User: An exposed leucine sits in a loop of my target, a PilZ domain-containing protein from unclassified Candidatus Omnitrophota. A helical minibinder is modelled against it.

Target: MTEERRQAPRIRAYRPVRLHSSGIAQPIETLTKDISQGGARFLSVLLIPVGTELQLELALVNGQEPITGRGRATWFRALPDSEQFEVGLSFSNFPDQEQRRLSACLSRLTPFLPA

Starting binder: GVRITREEARQYRDVFAEKAERVRAAVEAGDGPAAAALLANYRRDLRILLTFLRDNPDNLRKFPEENQRAYRRGIRRLQ

Predicted complex (target, then binder):
């Protein structure tokens, strides 16, 4: 059924995220639009060049430490009317513990039981 | 370094062309505050691109020569 190219399900989740890159002078504090085990989409008022490595902090559960890791910007789409960009991020260097935390959080955001 | 494709280089050019057109339209409409805000956004994003090209210089060749000259001048002016 599931082909190798079908990635982990993306969950529509509007959650705080903080992003940092050495090539961008200030951290980007924004909201995700969706999240999966392997990546996220988010809005940015700043251009983030494709290929930019980002350190990220995902605040998926109130009262818990943000989930931290690294990702790489893989694409963007300009949204001229709002002076923003929609950005796709691929997660890259998440320690096993953080990967487990992410999986657990995503399961709690899903309204259906695991198959 | 980070490498971009020629398609991505075109995407950057398209972004700045659209931003420039929005500034020109605001100026033509006489909306000084909107023009200033749009120009500030344009300049902020251009600084980010120029910093990226400075730090990943092999990508400059993905752009037409006139862009390369302009970007080199812009990179020299980063402060």
């Amino acid at each position: 059924m599931t082909e190798e190219r079908r990635q982990a399900p993306r969950i529509r989740a509007y959650r705080p995220v903080r992003l940092h890159s050495s090539g961008i002078a200030q951290p980007i504090e924004t909201l995700t639009k969706d999240i999966s085990q392997g990546g996220a989409r988010f809005l940015s008022v700043l251009l983030i060049p494709v290929g930019t490595e980002l350190q990220l902090e995902l605040a998926l559960v109130n009262g818990q430490e943000p989930i931290t890791g690294r990702g790489r910007a893989t694409w963007f789409r300009a949204l001229p009317d709002s002076e923003q960009f929609e950005v796709g991020l691929s997660f890259s260097n998440f320690p096993d513990q953080e990967q487990r935390r992410l999986s657990a959080c995503l399961s709690r955001l899903t309204p259906f039981l695991p198959a | 370094g980070v490498r971009i494709t020629r398609e991505e280089a075109r995407q950057y050019r398209d972004v700045f062309a659209e931003k420039a057109e929005r500034v020109r339209a605001a100026v033509e409409a006489g909306d000084g505050p909107a023009a200033a805000a749009l120009l500030a956004n344009y300049r902020r994003d251009l600084r980010i691109l120029l910093t990226f090209l400075r730090d990943n210089p092999d990508n400059l060749r993905k752009f037409p020569e006139e862009n390369q000259r302009a970007y080199r001048r812009g990179i020299r002016r980063l402060q």

Reply: That is the target's Leu47, near its Pro49, Phe76, Glu83 and Phe85. All structures and outcomes here come from computation, not experiment.

User: Each design mutates the incumbent, the best binder so far. In helix 1, Tyr12 touches the target's Leu47, Pro49 and Phe76 and hydrogen-bonds to its Val50 backbone; Glu18 touches its Pro80. Are leucine in place of Tyr12 and arginine in place of Glu18 likely to reinforce the interaction?

Reply: No, likely badly undermined. No reliable bound structure emerges. Leucine lacks tyrosine's ring and hydroxyl, a plausible cause, though neither mutation is isolated.

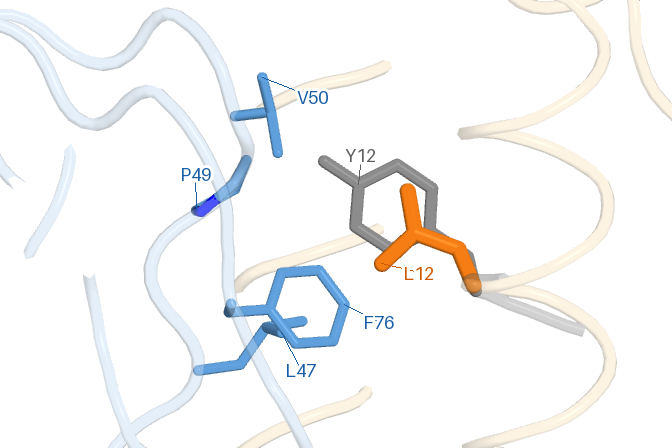
Leucine in place of Tyr12, overlaid on the earlier pose by the target's Leu47, Pro49, Val50 and Phe76 (old side chain gray, new orange, target blue). Throughout, dashed lines are the polar contacts of just the one model drawn; the discussion ignores those that don't recur across predictions.

User: Phe16, in helix 1, rests on the target's Leu47. Does leucine in place of Phe16 help or hurt?

Reply: It hurts predicted binding greatly, leaving the docking uncertain. Covering that leucine probably takes the larger ring.

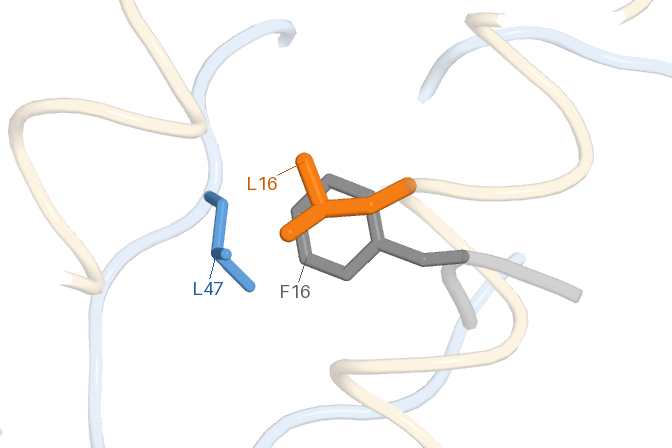
Leucine in place of Phe16, by the target's Leu47.

User: Asp45, in helix 2, hydrogen-bonds to the target's Leu47 backbone and touches Leu47 and Phe85. True or false: asparagine in place of Asp45 weakens binding.

Reply: False, predicted binding strengthens, and this becomes the incumbent. Asn45 keeps both Leu47 contacts but leaves Phe85, while the binder's Ile48 gains Leu47 and its Arg22 bonds to the target's Ser82 backbone. A neutral amide is probably easier than a charge to bury in this greasy patch.

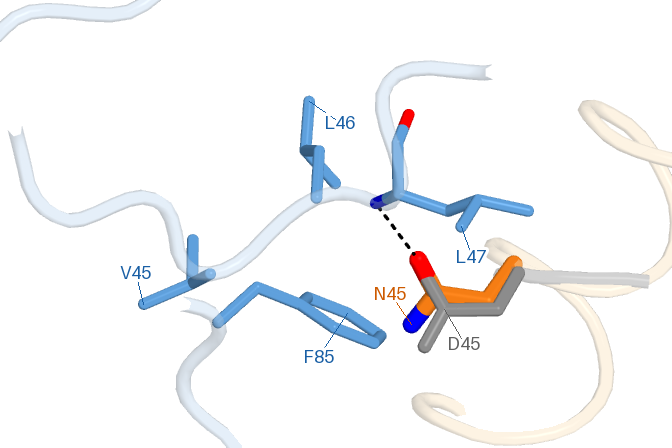
Asparagine in place of Asp45, by the target's Leu47 and Phe85.

User: Besides that bond, Arg22 salt-bridges the target's Glu83; Phe52 touches its Pro49. Are lysine in place of Arg22 and leucine in place of Phe52 likely to reinforce the interaction?

Reply: No, likely undermined. Lys22 keeps the bridge and bonds to the Pro80 backbone instead, and Leu52 still meets Pro49. Packing of the binder's Asn45 against the target's Leu47, and of its Ile48 against Ile24, disappears, perhaps loosening the fit.

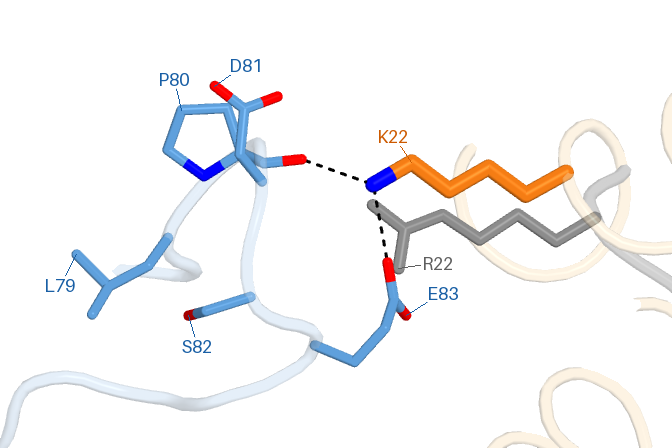
Lysine in place of Arg22, by the target's Pro80, Ser82 and Glu83.

User: Arg61, in helix 3, makes no lasting target contact. Does alanine in place of Arg61 help or hurt?

Reply: Neither, by prediction. Alanine also stays clear of the target, and the incumbent stands.

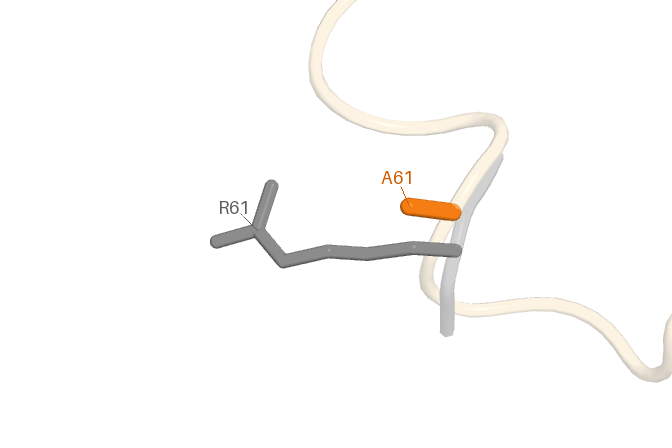
Alanine in place of Arg61, with no target residue nearby.

User: Gly1 at the tip and Glu21 in helix 1 also lack steady contacts. True or false: serine in place of Gly1 with glutamine in place of Glu21 weakens binding.

Reply: False, expected binding strengthens, and both join the incumbent. Neither engages the target, so contacts don't explain the gain.

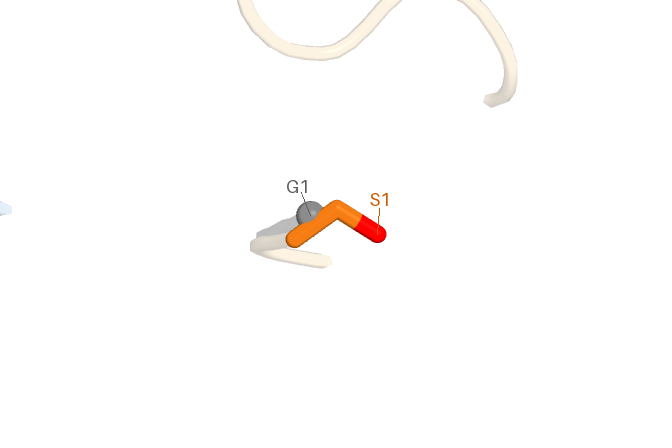
Serine in place of Gly1, with no target residue nearby.

User: Gln11 touches the target's Phe76 and bonds to its backbone, Tyr12 spans Leu47 to Phe76, and Val15 meets Phe76 and Phe85. Are isoleucine in place of Gln11, leucine in place of Tyr12 and phenylalanine in place of Val15 likely to reinforce the interaction?

Reply: No, likely severely undermined, with no dependable complex. Two hydrogen-bonding side chains vanish and a bulky ring arrives; any could be responsible.

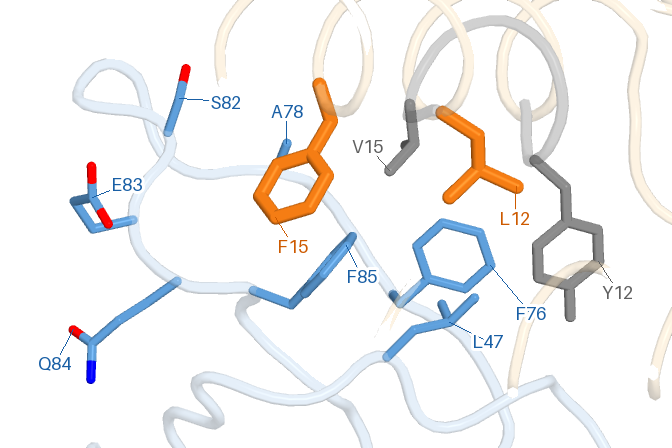
Leucine in place of Tyr12 and phenylalanine in place of Val15, by the target's Leu47, Phe76 and Phe85.

User: Arg24, in helix 1, has no steady target partner. Does glutamine in place of Arg24 help or hurt?

Reply: It hurts in the model. Gln24 has no partner either. The binder's Glu8 leaves the target's Val50 and its Arg22 gains Asp81, but the cause is unclear.

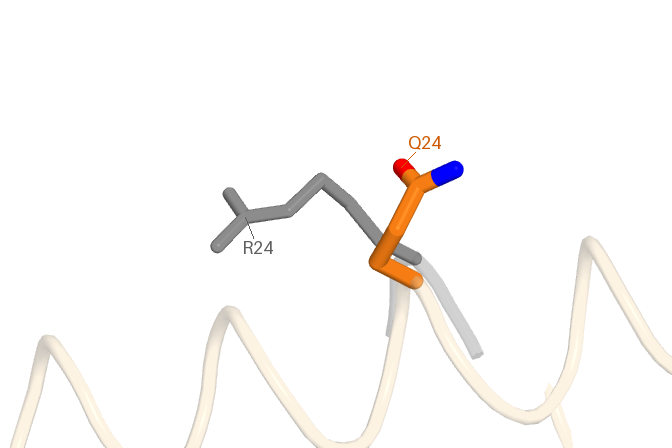
Glutamine in place of Arg24, with no target residue nearby.

User: In helix 2, Leu49 grazes the target's Leu47, and Thr51 its Gly23. True or false: arginine in place of Leu49 with proline in place of Thr51 weakens binding.

Reply: True, predicted binding becomes far weaker, with no trustworthy placement. Proline may break the helix, or arginine may bury a charge.

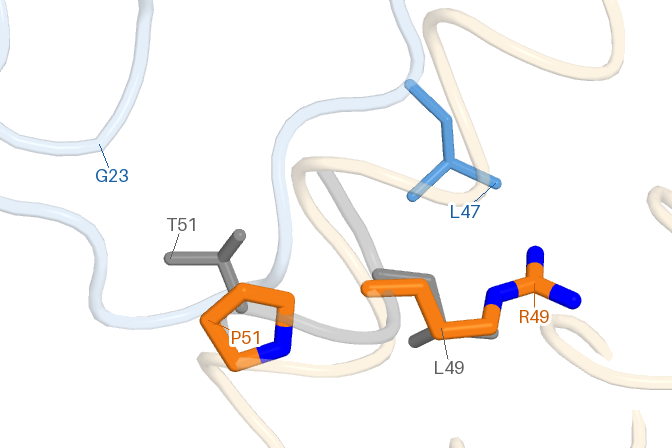
Arginine in place of Leu49 and proline in place of Thr51, by the target's Gly23 and Leu47.

User: Lys19, in helix 1, salt-bridges the target's Glu83 and lies against its Phe85. Is threonine in place of Lys19 likely to reinforce the interaction?

Reply: No, likely greatly undermined; the binder finds no convincing position. Short and neutral, threonine presumably replaces neither the charge nor the long carbon chain.

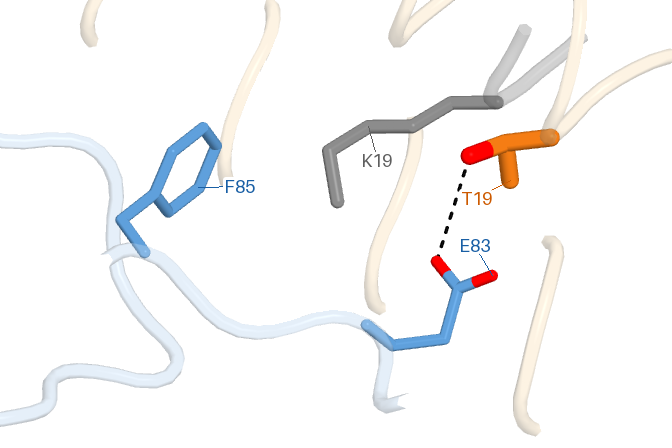
Threonine in place of Lys19, by the target's Glu83 and Phe85.

User: Tyr12 and Val15 share the target's Phe76. Does serine in place of Tyr12 with leucine in place of Val15 help or hurt?

Reply: It hurts computed binding heavily, leaving the complex unresolved. Serine's hydroxyl probably cannot reach the target's Val50, and leucine may crowd the interface.

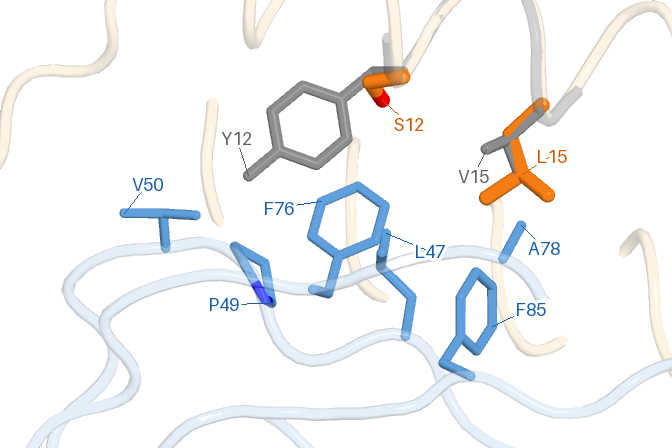
Serine in place of Tyr12 and leucine in place of Val15, overlaid on the earlier pose by the target's Val50, Phe76 and Phe85.

User: Tyr12 and Phe52 both touch the target's Pro49. True or false: tryptophan in place of Tyr12 with tyrosine in place of Phe52 weakens binding.

Reply: True, it is predicted to be much weaker. Tyr52 keeps Pro49. Trp12 touches Pro49, Val50 and Phe76 but loses Leu47 and the Val50 hydrogen bond, and the binder's Gln11 releases Phe76. This suggests that an aromatic ring alone is insufficient, though Tyr52 may contribute.

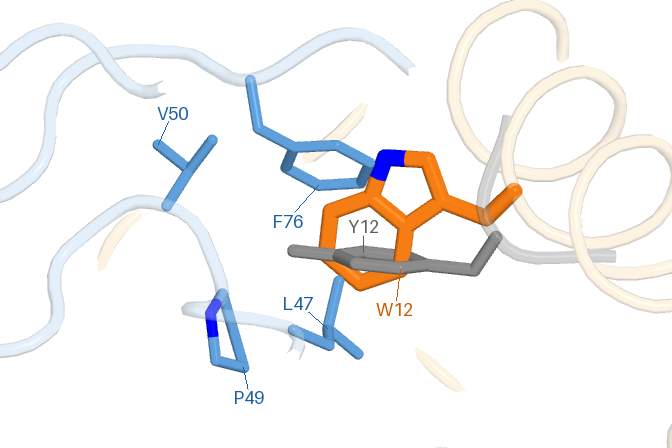
Tryptophan in place of Tyr12, by the target's Leu47, Pro49, Val50 and Phe76.

User: Val15 meets the target's Phe76 and Phe85, Asn41 brushes its Val45 and Glu83, and Leu49 skims its Leu47. Are phenylalanine in place of Val15, arginine in place of Asn41 and alanine in place of Leu49 likely to reinforce the interaction?

Reply: No, likely undermined by a wide margin, although Arg41 gains a salt bridge to Glu83. Phe15 trades Phe76 for Leu47, while the binder's Gln11 loses its Phe76 bond and its Lys19 leaves Phe85. The ring may displace its neighbours.

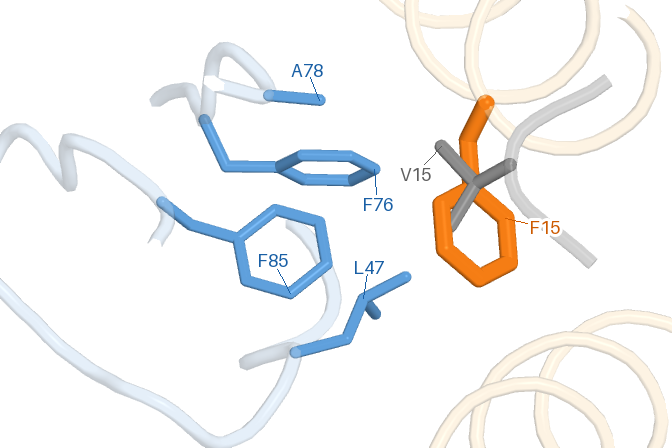
Phenylalanine in place of Val15, by the target's Leu47, Phe76 and Phe85.

User: Val2 touches the target's Gly51, Asn41 borders its Val45 and Glu83, and Asn45 bonds to its Leu47 backbone. Do tyrosine in place of Val2, tyrosine in place of Asn41 and tryptophan in place of Asn45 help or hurt?

Reply: They hurt the prediction sharply, and no credible complex forms. The rings may not fit, especially where the small amide approaches the target's backbone.

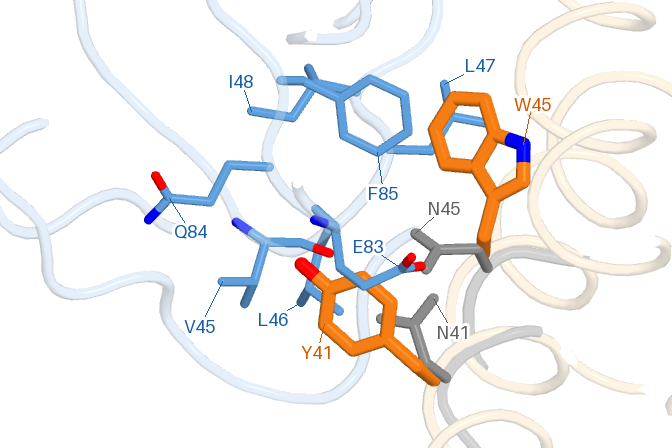
Tryptophan in place of Asn45 and tyrosine in place of Asn41, overlaid on the earlier pose by the target's Val45, Leu47 and Glu83.

User: Arg22 holds the target's Ser82 backbone and Glu83. True or false: proline in place of Arg22 weakens binding.

Reply: True, modelled binding weakens. Pro22 only grazes Glu83, and the binder's Glu8 leaves the target's Val50. Losing arginine's charge and reach probably matters, and proline may strain helix 1.

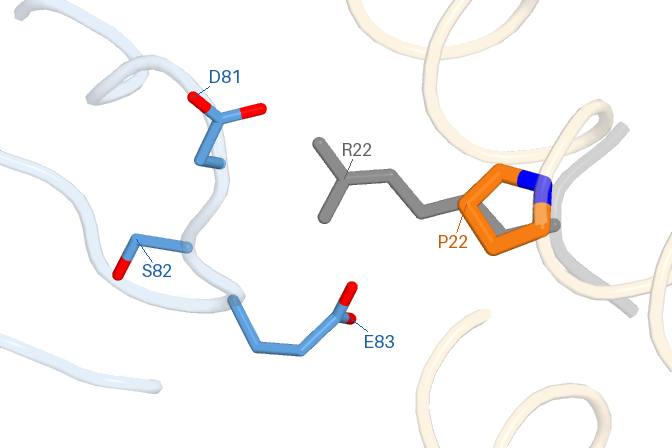
Proline in place of Arg22, by the target's Asp81, Ser82 and Glu83.

User: Arg6, Glu18 and Arg61 have no steady target contacts in the incumbent. Are tyrosine in place of Arg6, glycine in place of Glu18 and alanine in place of Arg61 likely to reinforce the interaction?

Reply: Yes, likely reinforced, and all three are kept. None engages the target, though the binder's Arg22 swaps its Ser82 bond for contact with Pro80. Ala61 alone made little difference earlier, hinting at the other two, but the mechanism is unclear.

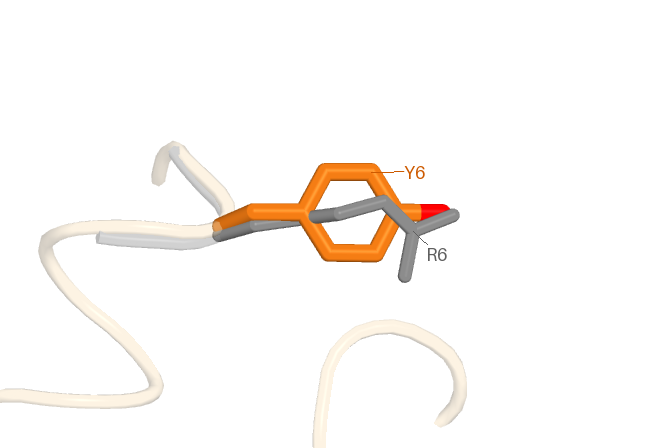
Tyrosine in place of Arg6, with no target residue nearby.

User: Which design is best overall, and what does this target want?

Reply: This last one, predicted to bind far better than the start, carries Ser1, Tyr6, Gly18, Gln21, Asn45 and Ala61.

Final binder: SVRITYEEARQYRDVFAGKAQRVRAAVEAGDGPAAAALLANYRRNLRILLTFLRDNPDNLAKFPEENQRAYRRGIRRLQ

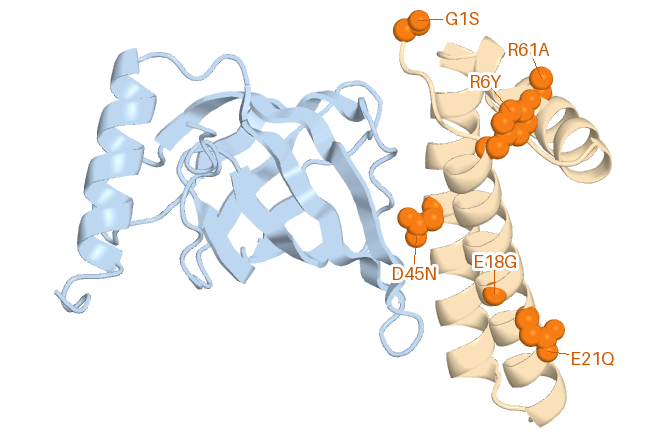
The final complex, with the target pale blue, the binder pale orange and mutated side chains as orange spheres.

The predictions favor covering the target's Leu47 and Pro49 with the binder's Tyr12, Phe16, Ile48 and Phe52, while Gln11, Tyr12 and a neutral Asn45 hydrogen-bond to nearby target backbone. They favor long, positive side chains at binder positions 19 and 22, facing the target's Glu83, and apparently a small valine at 15, against its Phe85.

They disfavor shrinking Phe16 or Lys19, and proline in the contacting helices. Replacing Tyr12 or enlarging Val15 or Asn45 also fares badly, though only seen alongside other mutations. Positions away from the interface can move the prediction either way, for reasons the contacts leave open.